Fitting a nanobody to a greasy loop between acids

How does a binder cover a hydrophobic patch when charged groups sit right beside it? On (R)-2-hydroxyglutarate dehydrogenase (hgdH) from Acidaminococcus fermentans, one loop presents a valine and a phenylalanine between acidic residues. Burying greasy side chains is generally favorable, while stripping water from their charged neighbors has a cost.

The target sequence: MKVLCYGVRDVELPIFEACNKEFGYDIKCVPDYLNTKETAEMAAGFDAVILRGNCFANKQNLDIYKKLGVKYILTRTAGTDHIDKEYAKELGFPMAFVPRYSPNAIAELAVTQAMMLLRHTAYTTSRTAKKNFKVDAFMFSKEVRNCTVGVVGLGRIGRVAAQIFHGMGATVIGEDVFEIKGIEDYCTQVSLDEVLEKSDIITIHAPYIKENGAVVTRDFLKKMKDGAILVNCARGQLVDTEAVIEAVESGKLGGYGCDVLDGEASVFGKDLEGQKLENPLFEKLVDLYPRVLITPHLGSYTDEAVKNMVEVSYQNLKDLAETGDCPNKIK

The starting nanobody (VHH): QLQLVESGGGLVQPGGSLRLSCAASGFTFSSYAMAWVRQPHGKGLEYIATISYSGSRTFYSDSVKGRFTISRDNAKNTLYLQMNSLKPEDTAMYYCARTIYTDSGITYDYKGQGTQVTVSS

The predicted pose of the binder on its target:
Amino acid sequence: MKVLCYGVRDVELPIFEACNKEFGYDIKCVPDYLNTKETAEMAAGFDAVILRGNCFANKQNLDIYKKLGVKYILTRTAGTDHIDKEYAKELGFPMAFVPRYSPNAIAELAVTQAMMLLRHTAYTTSRTAKKNFKVDAFMFSKEVRNCTVGVVGLGRIGRVAAQIFHGMGATVIGEDVFEIKGIEDYCTQVSLDEVLEKSDIITIHAPYIKENGAVVTRDFLKKMKDGAILVNCARGQLVDTEAVIEAVESGKLGGYGCDVLDGEASVFGKDLEGQKLENPLFEKLVDLYPRVLITPHLGSYTDEAVKNMVEVSYQNLKDLAETGDCPNKIK
Amino acid sequence: QLQLVESGGGLVQPGGSLRLSCAASGFTFSSYAMAWVRQPHGKGLEYIATISYSGSRTFYSDSVKGRFTISRDNAKNTLYLQMNSLKPEDTAMYYCARTIYTDSGITYDYKGQGTQVTVSS
């Protein structure tokens, strides 16, 4: 089985090779994304492809794949909107995805951003990078063991975040639309209003459901403690970006951290240094550094997350090739 | 065993109101987020509203927002849907549904037999 893997960074190559020892595929990893006729034609002589979110399996590229004899389309992503699923089905392509890969990776990034905001490390290190070693009052910090941390969303990722903050000595409370059993050792499940009223730090780990809209609204922010920290490493659509900007500017939020933005495709993955951003809200967010921390969707860019994405993709291909089905088949 | 029994449907003229009820048994009702979904004749299921396990948060589809109100009474194991300003387009079989987490979000793992709502002049 010959497999073309798109969008592979040099640092990821050893993981692709190590995971392949149990599968024995003839793999080729390229840094290119599936985004042009030329990159689609790279699949000549391959049986299967493994895509990323910046790969576009549109009608043109799917037609090329069909002509070239590509049989299987895998994506090492939880999202599948970059694939024209209906057209791929018409052409007879079996497809599979990776629904989950590392709750720890995402939870850890959220904790990191919260701690950087709490301890003012972005502010402080940006000054020492310019040889300013003066200590000032803005560096004075509350210890996390004296904080209440509120976790909104107590699924797999939220529970890991709760466990980490609990291990750091924080009082941890959480909210979910379900009653969550088995968390009593590290988290007290409370109402959303209690999370808002009591928390010094709130981290968002809820799923985005279009019909439900944003979780973090102007009303949500109004109910938070003055000077509290908010972190969103889940989905950009969970947060009203304009409302958050207003809250940071007024001092209602002491800090905001995120790994996601609603409309992030316009900026993430690009070098825009020295340029004005087209989205004025993103321009404002960047200008609020270091009270606002933005990482460019790095939640899954870790050794364990990449390992799991690759292993599951290889297993999905094996299952599709042997049986015509797999647990992670795109329907 | 697990049961969801809807009631309160009927024939109503446009602009009228109905209150649907759903009696739940066979599971810990107060631990689950619950939903109302509907099925117009010859069409698929349409999401209407969701309510959290305690009743503290509610969510609505755009088609019913402002007209329908979901509520629950955990002491009585009962889910409700208050439907106001009814339109002919609201004509459907209405189902009470239990929700669960999935890998990609929230879905329904069980629905009742339904109760018919007909909005006709």

All structures and binding outcomes here were computed, and none was measured. Residues are numbered sequentially along each chain, without an antibody scheme. Each step made replacements in the best binder so far, called the template.

Step 1 tried Y101R+S104Y+I106W, and the predicted interface was about as good as the template's. The arginine turned a hydrogen bond with target D176 into a salt bridge but lost target P207. The new tyrosine reached target A78 and G79, and the tryptophan added target V177 to isoleucine's contacts with F178 and I209. Touching more residues brought no clear benefit, and nothing was kept.

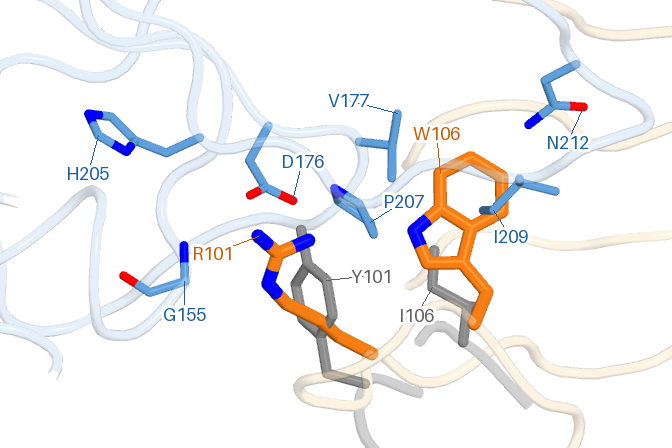
Y101R and I106W near target D176, V177 and I209, with old side chains in gray, new ones in orange and target residues in blue. Dashes in these pictures mark polar contacts in a single prediction; a bond that most other predictions lack is treated as absent in the text.

In step 2, Y101R+T102V+I106W, predicted affinity stayed about the same. Arginine again paired with target D176, and tryptophan again lay against target V177, F178 and I209. Binder position 102 made no lasting contact as either threonine or valine. The template stood.

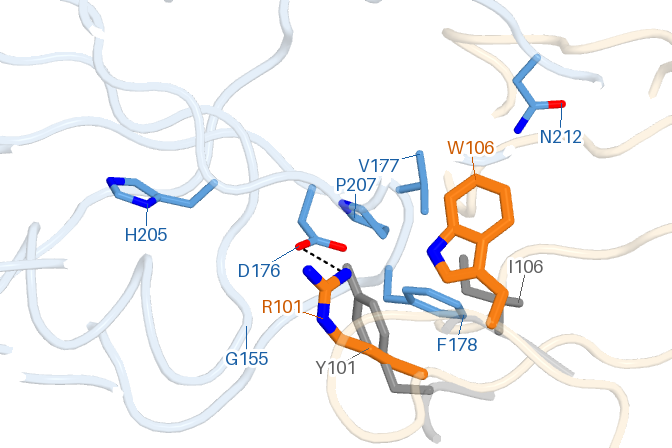
Y101R and I106W beside target D176, V177 and F178.

After F59T in step 3, the binder was predicted to bind much as before. Phenylalanine had rested on target V177 and N212. The smaller threonine let go of the valine but formed a hydrogen bond with the asparagine, perhaps an even trade. It was not kept.

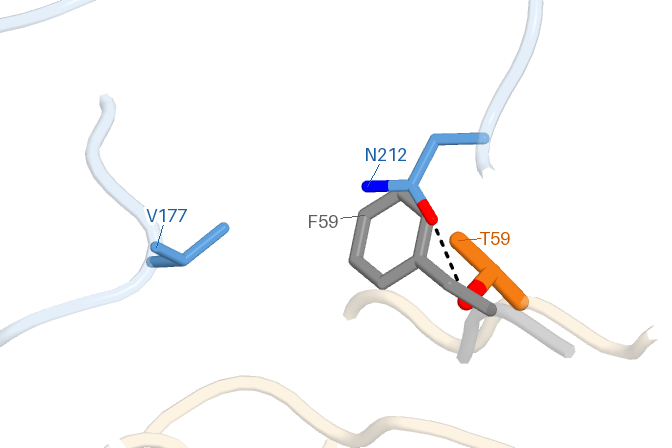
F59T with target V177 and N212.

According to the model, step 4's Y101R+S104E+I106F likely had little effect on binding. Arginine paired with target D176, and phenylalanine touched target V177, F178, P207 and I209. The glutamate gained a salt bridge to target R235, but binder D103 lost its own to target R100, which may have offset the gains. The starting design remained the template.

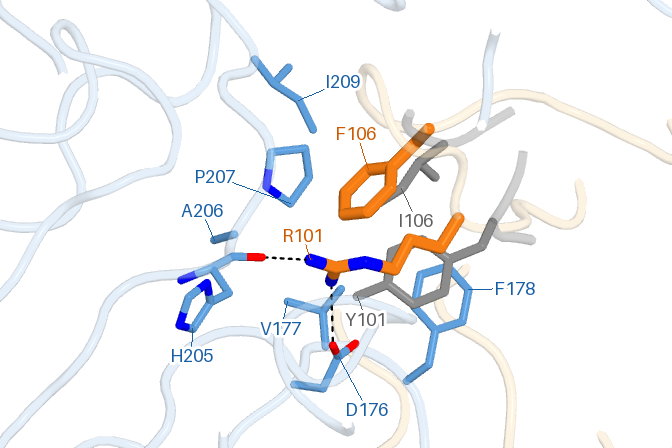
Y101R and I106F among target D176, F178, P207 and I209.

With Y101R+I106F in step 5, the binder slightly outperformed the template in the prediction. Binder R101 made the salt bridge to target D176, while binder F106 added target V177 and P207 to the contacts isoleucine had made. The ring thus covered the proline that the old tyrosine had touched, which tryptophan had not done in steps 1 and 2. Comparison with step 4 suggested that S104E had erased this small advantage. Both replacements entered the template.

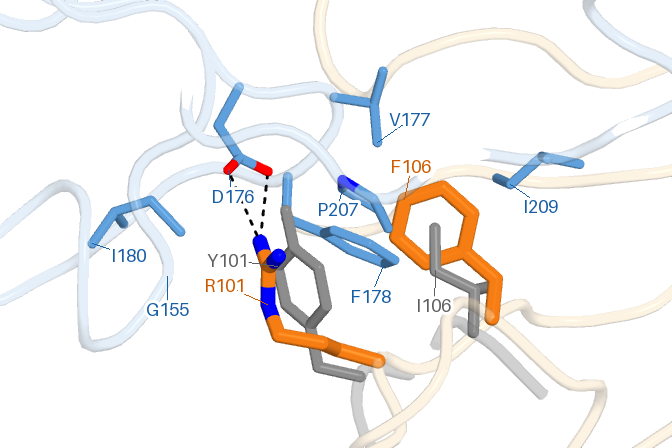
Y101R and I106F with target G155, D176, V177, F178 and P207.

Step 6 made S31H+Y53H+S104M, and the predicted interface was far worse than the template's. Both histidines preserved the backbone hydrogen bonds, to target E179 and V177 respectively. Methionine reached target A78 and G79, where serine had only grazed target P207. These contacts did not explain so large a drop, and no single replacement could be blamed. All were discarded.

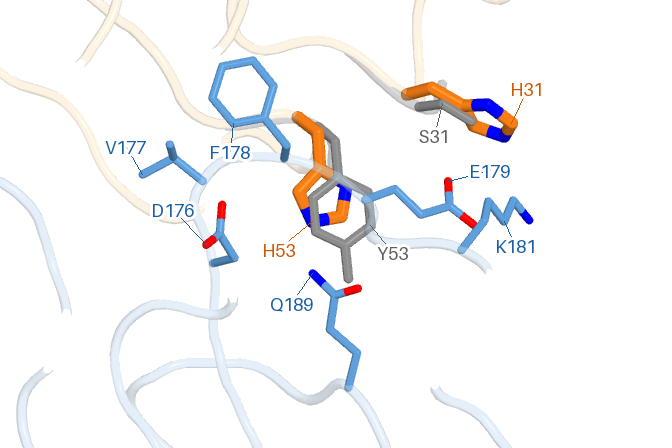
Y53H and S31H along target V177, F178 and E179.

For F59H+S104E+F106W, in step 7, predicted affinity went down. Histidine lost target V177, tryptophan held only target I209, and glutamate merely brushed the surface. Binder R57 also stopped packing against target E175. Poorer coverage of the hydrophobic patch was a plausible cause, and the template was retained.

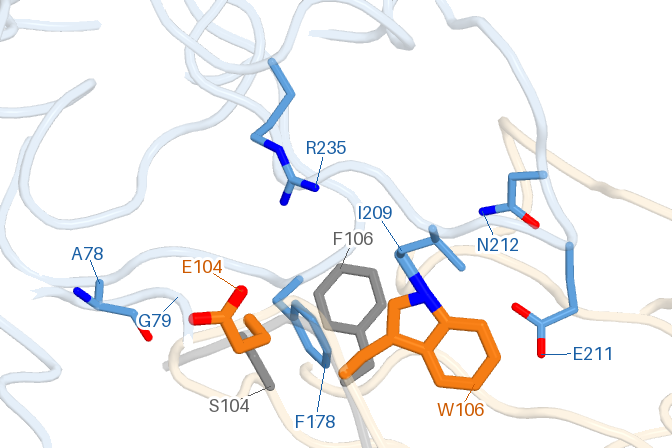
F106W and S104E near target A78, F178 and I209.

After R101Y+T102E+F106L in step 8, the binder was expected to bind more loosely. Tyrosine returned the salt bridge with target D176 to a hydrogen bond, leucine lost target V177 and P207, and glutamate found no steady partner. Binder D103 also lost a salt bridge to target R156. The set largely undid the contacts gained in step 5 and was dropped.

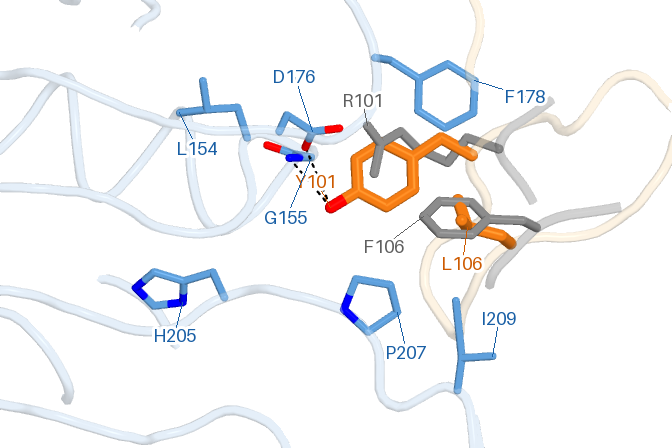
R101Y and F106L beside target D176, F178, P207 and I209.

The model indicated that S31Y+S104E+F106W, step 9, likely diminished binding. Tyrosine kept the backbone hydrogen bond to target E179 but lost serine's additional one, and glutamate hardly met the target. Tryptophan gained target N212 while giving up P207, a contact it had missed in every appearance. Either loss could have mattered, and the template stayed.

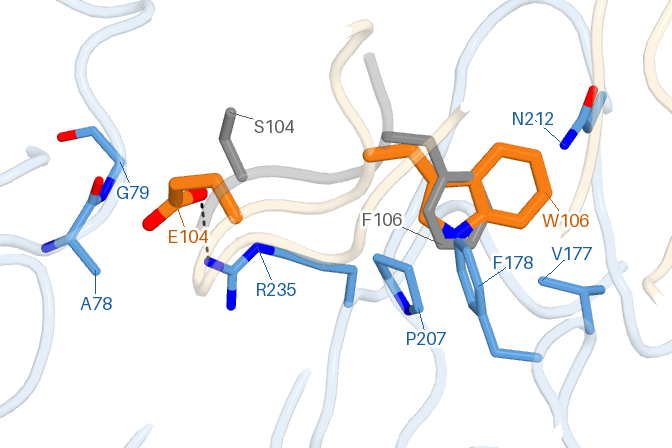
F106W and S104E with target A78, V177, F178, P207 and N212.

With T28D+F59W+S104E in step 10, the binder was predicted to outperform the template. Where threonine had made no stable contact, aspartate formed a salt bridge with target K181, though it also sat near the like charge of target E179. Tryptophan kept phenylalanine's contacts with target V177 and N212 using a broader ring, and glutamate settled against target F97. The new charge pair and the larger ring may both have helped, but neither was tested alone. All three replacements were carried forward.

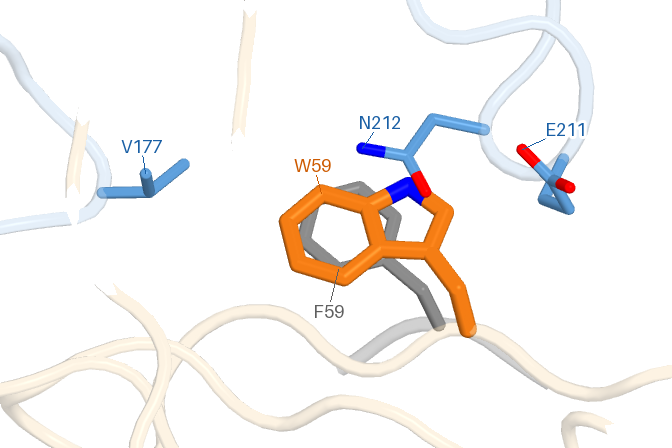
F59W next to target V177, E211 and N212.

Step 11 tried S56T+D103P, giving a predicted interface roughly equal to the template's. Binder position 56 stayed out of steady contact. Proline gave up aspartate's salt bridge to target R100 but lay against both that arginine and target P99, so the bridge appeared replaceable. Neither change was adopted.

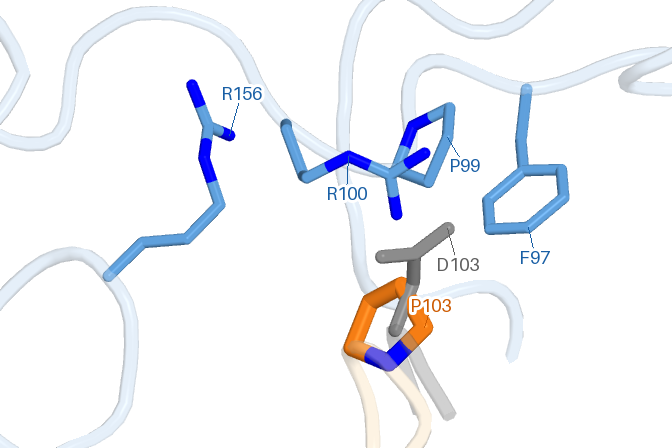
D103P near target P99, R100 and R156.

In step 12, H41P+T99M+F106Y, predicted affinity held about level. Methionine touched target F178 as threonine had, tyrosine kept all of phenylalanine's partners, and binder position 41 had none before or after. Elsewhere, binder S31 gained a hydrogen bond to target K181, while binder R57 lost its packing against target E175. The template was unchanged.

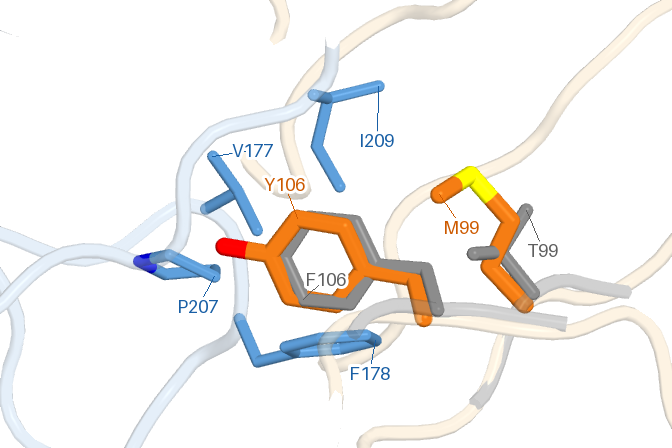
F106Y and T99M around target V177, F178, P207 and I209.

After A49S+T99M+F106Y in step 13, the binder was predicted to bind slightly tighter. Methionine and tyrosine made the same contacts as in step 12, and binder R101 again picked up target G155. Binder position 49 had no steady contact as alanine or serine. This time binder R57 kept its packing, but the contacts offered no firm explanation for so small an edge. This variant became the template.

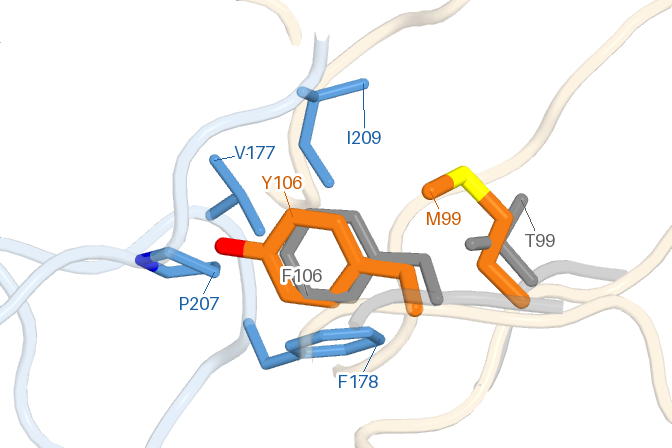
F106Y and T99M with target V177, F178, P207 and I209.

By the model's account, Y47W+D103P+K111R in step 14 likely left binding unchanged. Tryptophan took over tyrosine's contact with target E211, and binder position 111 stayed clear of the interface. Proline removed salt bridges to target R100 and R156, possibly balanced by new hydrogen bonds from binder S31 to target K181 and binder E104 to target T80. The set was left behind.

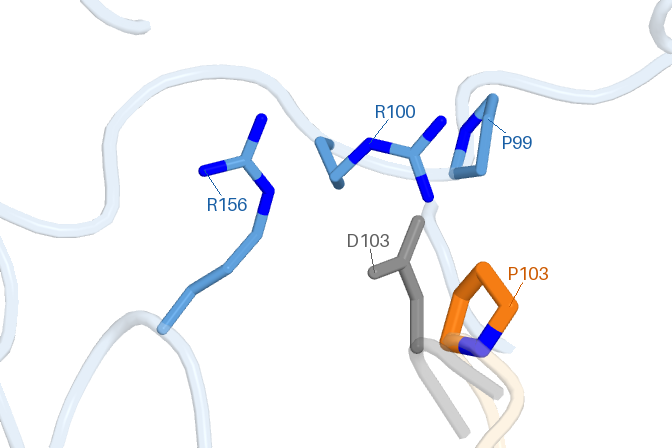
D103P beside target P99, R100 and R156.

With S31L in step 15, the binder about matched the template in the prediction. Leucine kept the backbone hydrogen bond to target E179 and replaced serine's other hydrogen bond with packing. Binder D28 lost both its attraction to target K181 and its close approach to target E179, while binder E104 gained hydrogen bonds to target T80. These shifts may have cancelled out, and serine stayed.

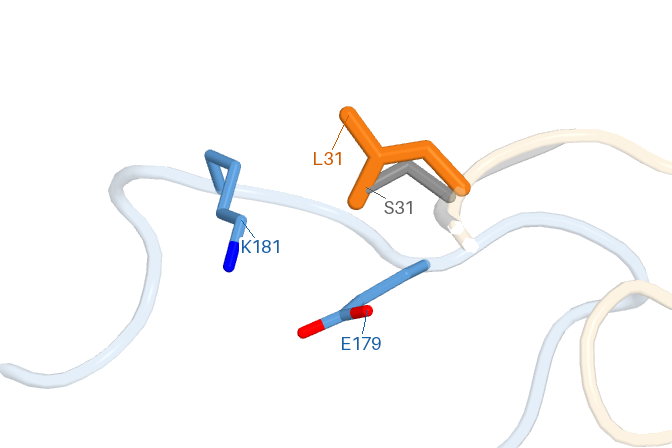
S31L with target E179 and K181.

The best design was therefore the one from step 13, which differed from the start by T28D+A49S+F59W+T99M+Y101R+S104E+I106Y. Its predicted binding was far better than the starting design's, and its interface was modelled with confidence.

The final sequence: QLQLVESGGGLVQPGGSLRLSCAASGFDFSSYAMAWVRQPHGKGLEYISTISYSGSRTWYSDSVKGRFTISRDNAKNTLYLQMNSLKPEDTAMYYCARMIRTDEGYTYDYKGQGTQVTVSS

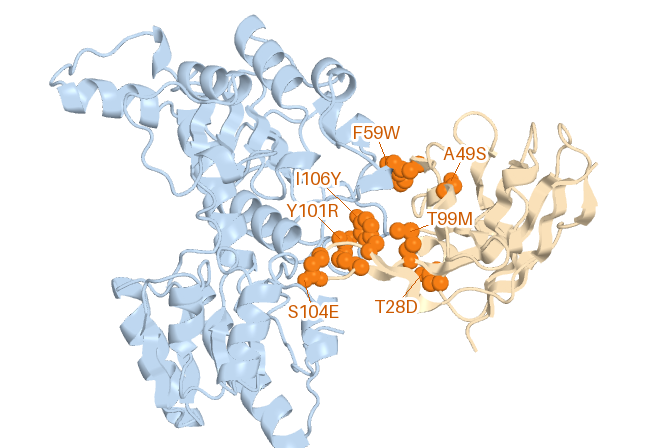
The final complex, with the target in pale blue, the binder in pale orange and side chains that differ from the start as orange spheres.

The predictions favored a binder that covered target V177 and F178 and answered the charges around them. Binder Y32, A33, S52, Y53 and M99 lined that patch, and positions 31 and 53 held the loop through backbone hydrogen bonds. At binder position 106, the preference was for phenylalanine or tyrosine, whose rings spanned target V177, F178, P207 and I209. Tryptophan at binder position 59 belonged to an improved set, although threonine had been tolerated there.

Around the patch, the favored design paired binder R101 with target D176, binder R57 with target E175, and binder D28 with target K181. Not every salt bridge was needed: the one from binder D28 could lapse, and binder D103 could become proline, without a clear net cost.

The predictions gave reason to avoid tryptophan or leucine at binder position 106, both of which missed target P207, and above all the combination S31H+Y53H+S104M. Those warnings came from grouped replacements, so they apply most firmly to the combinations tried.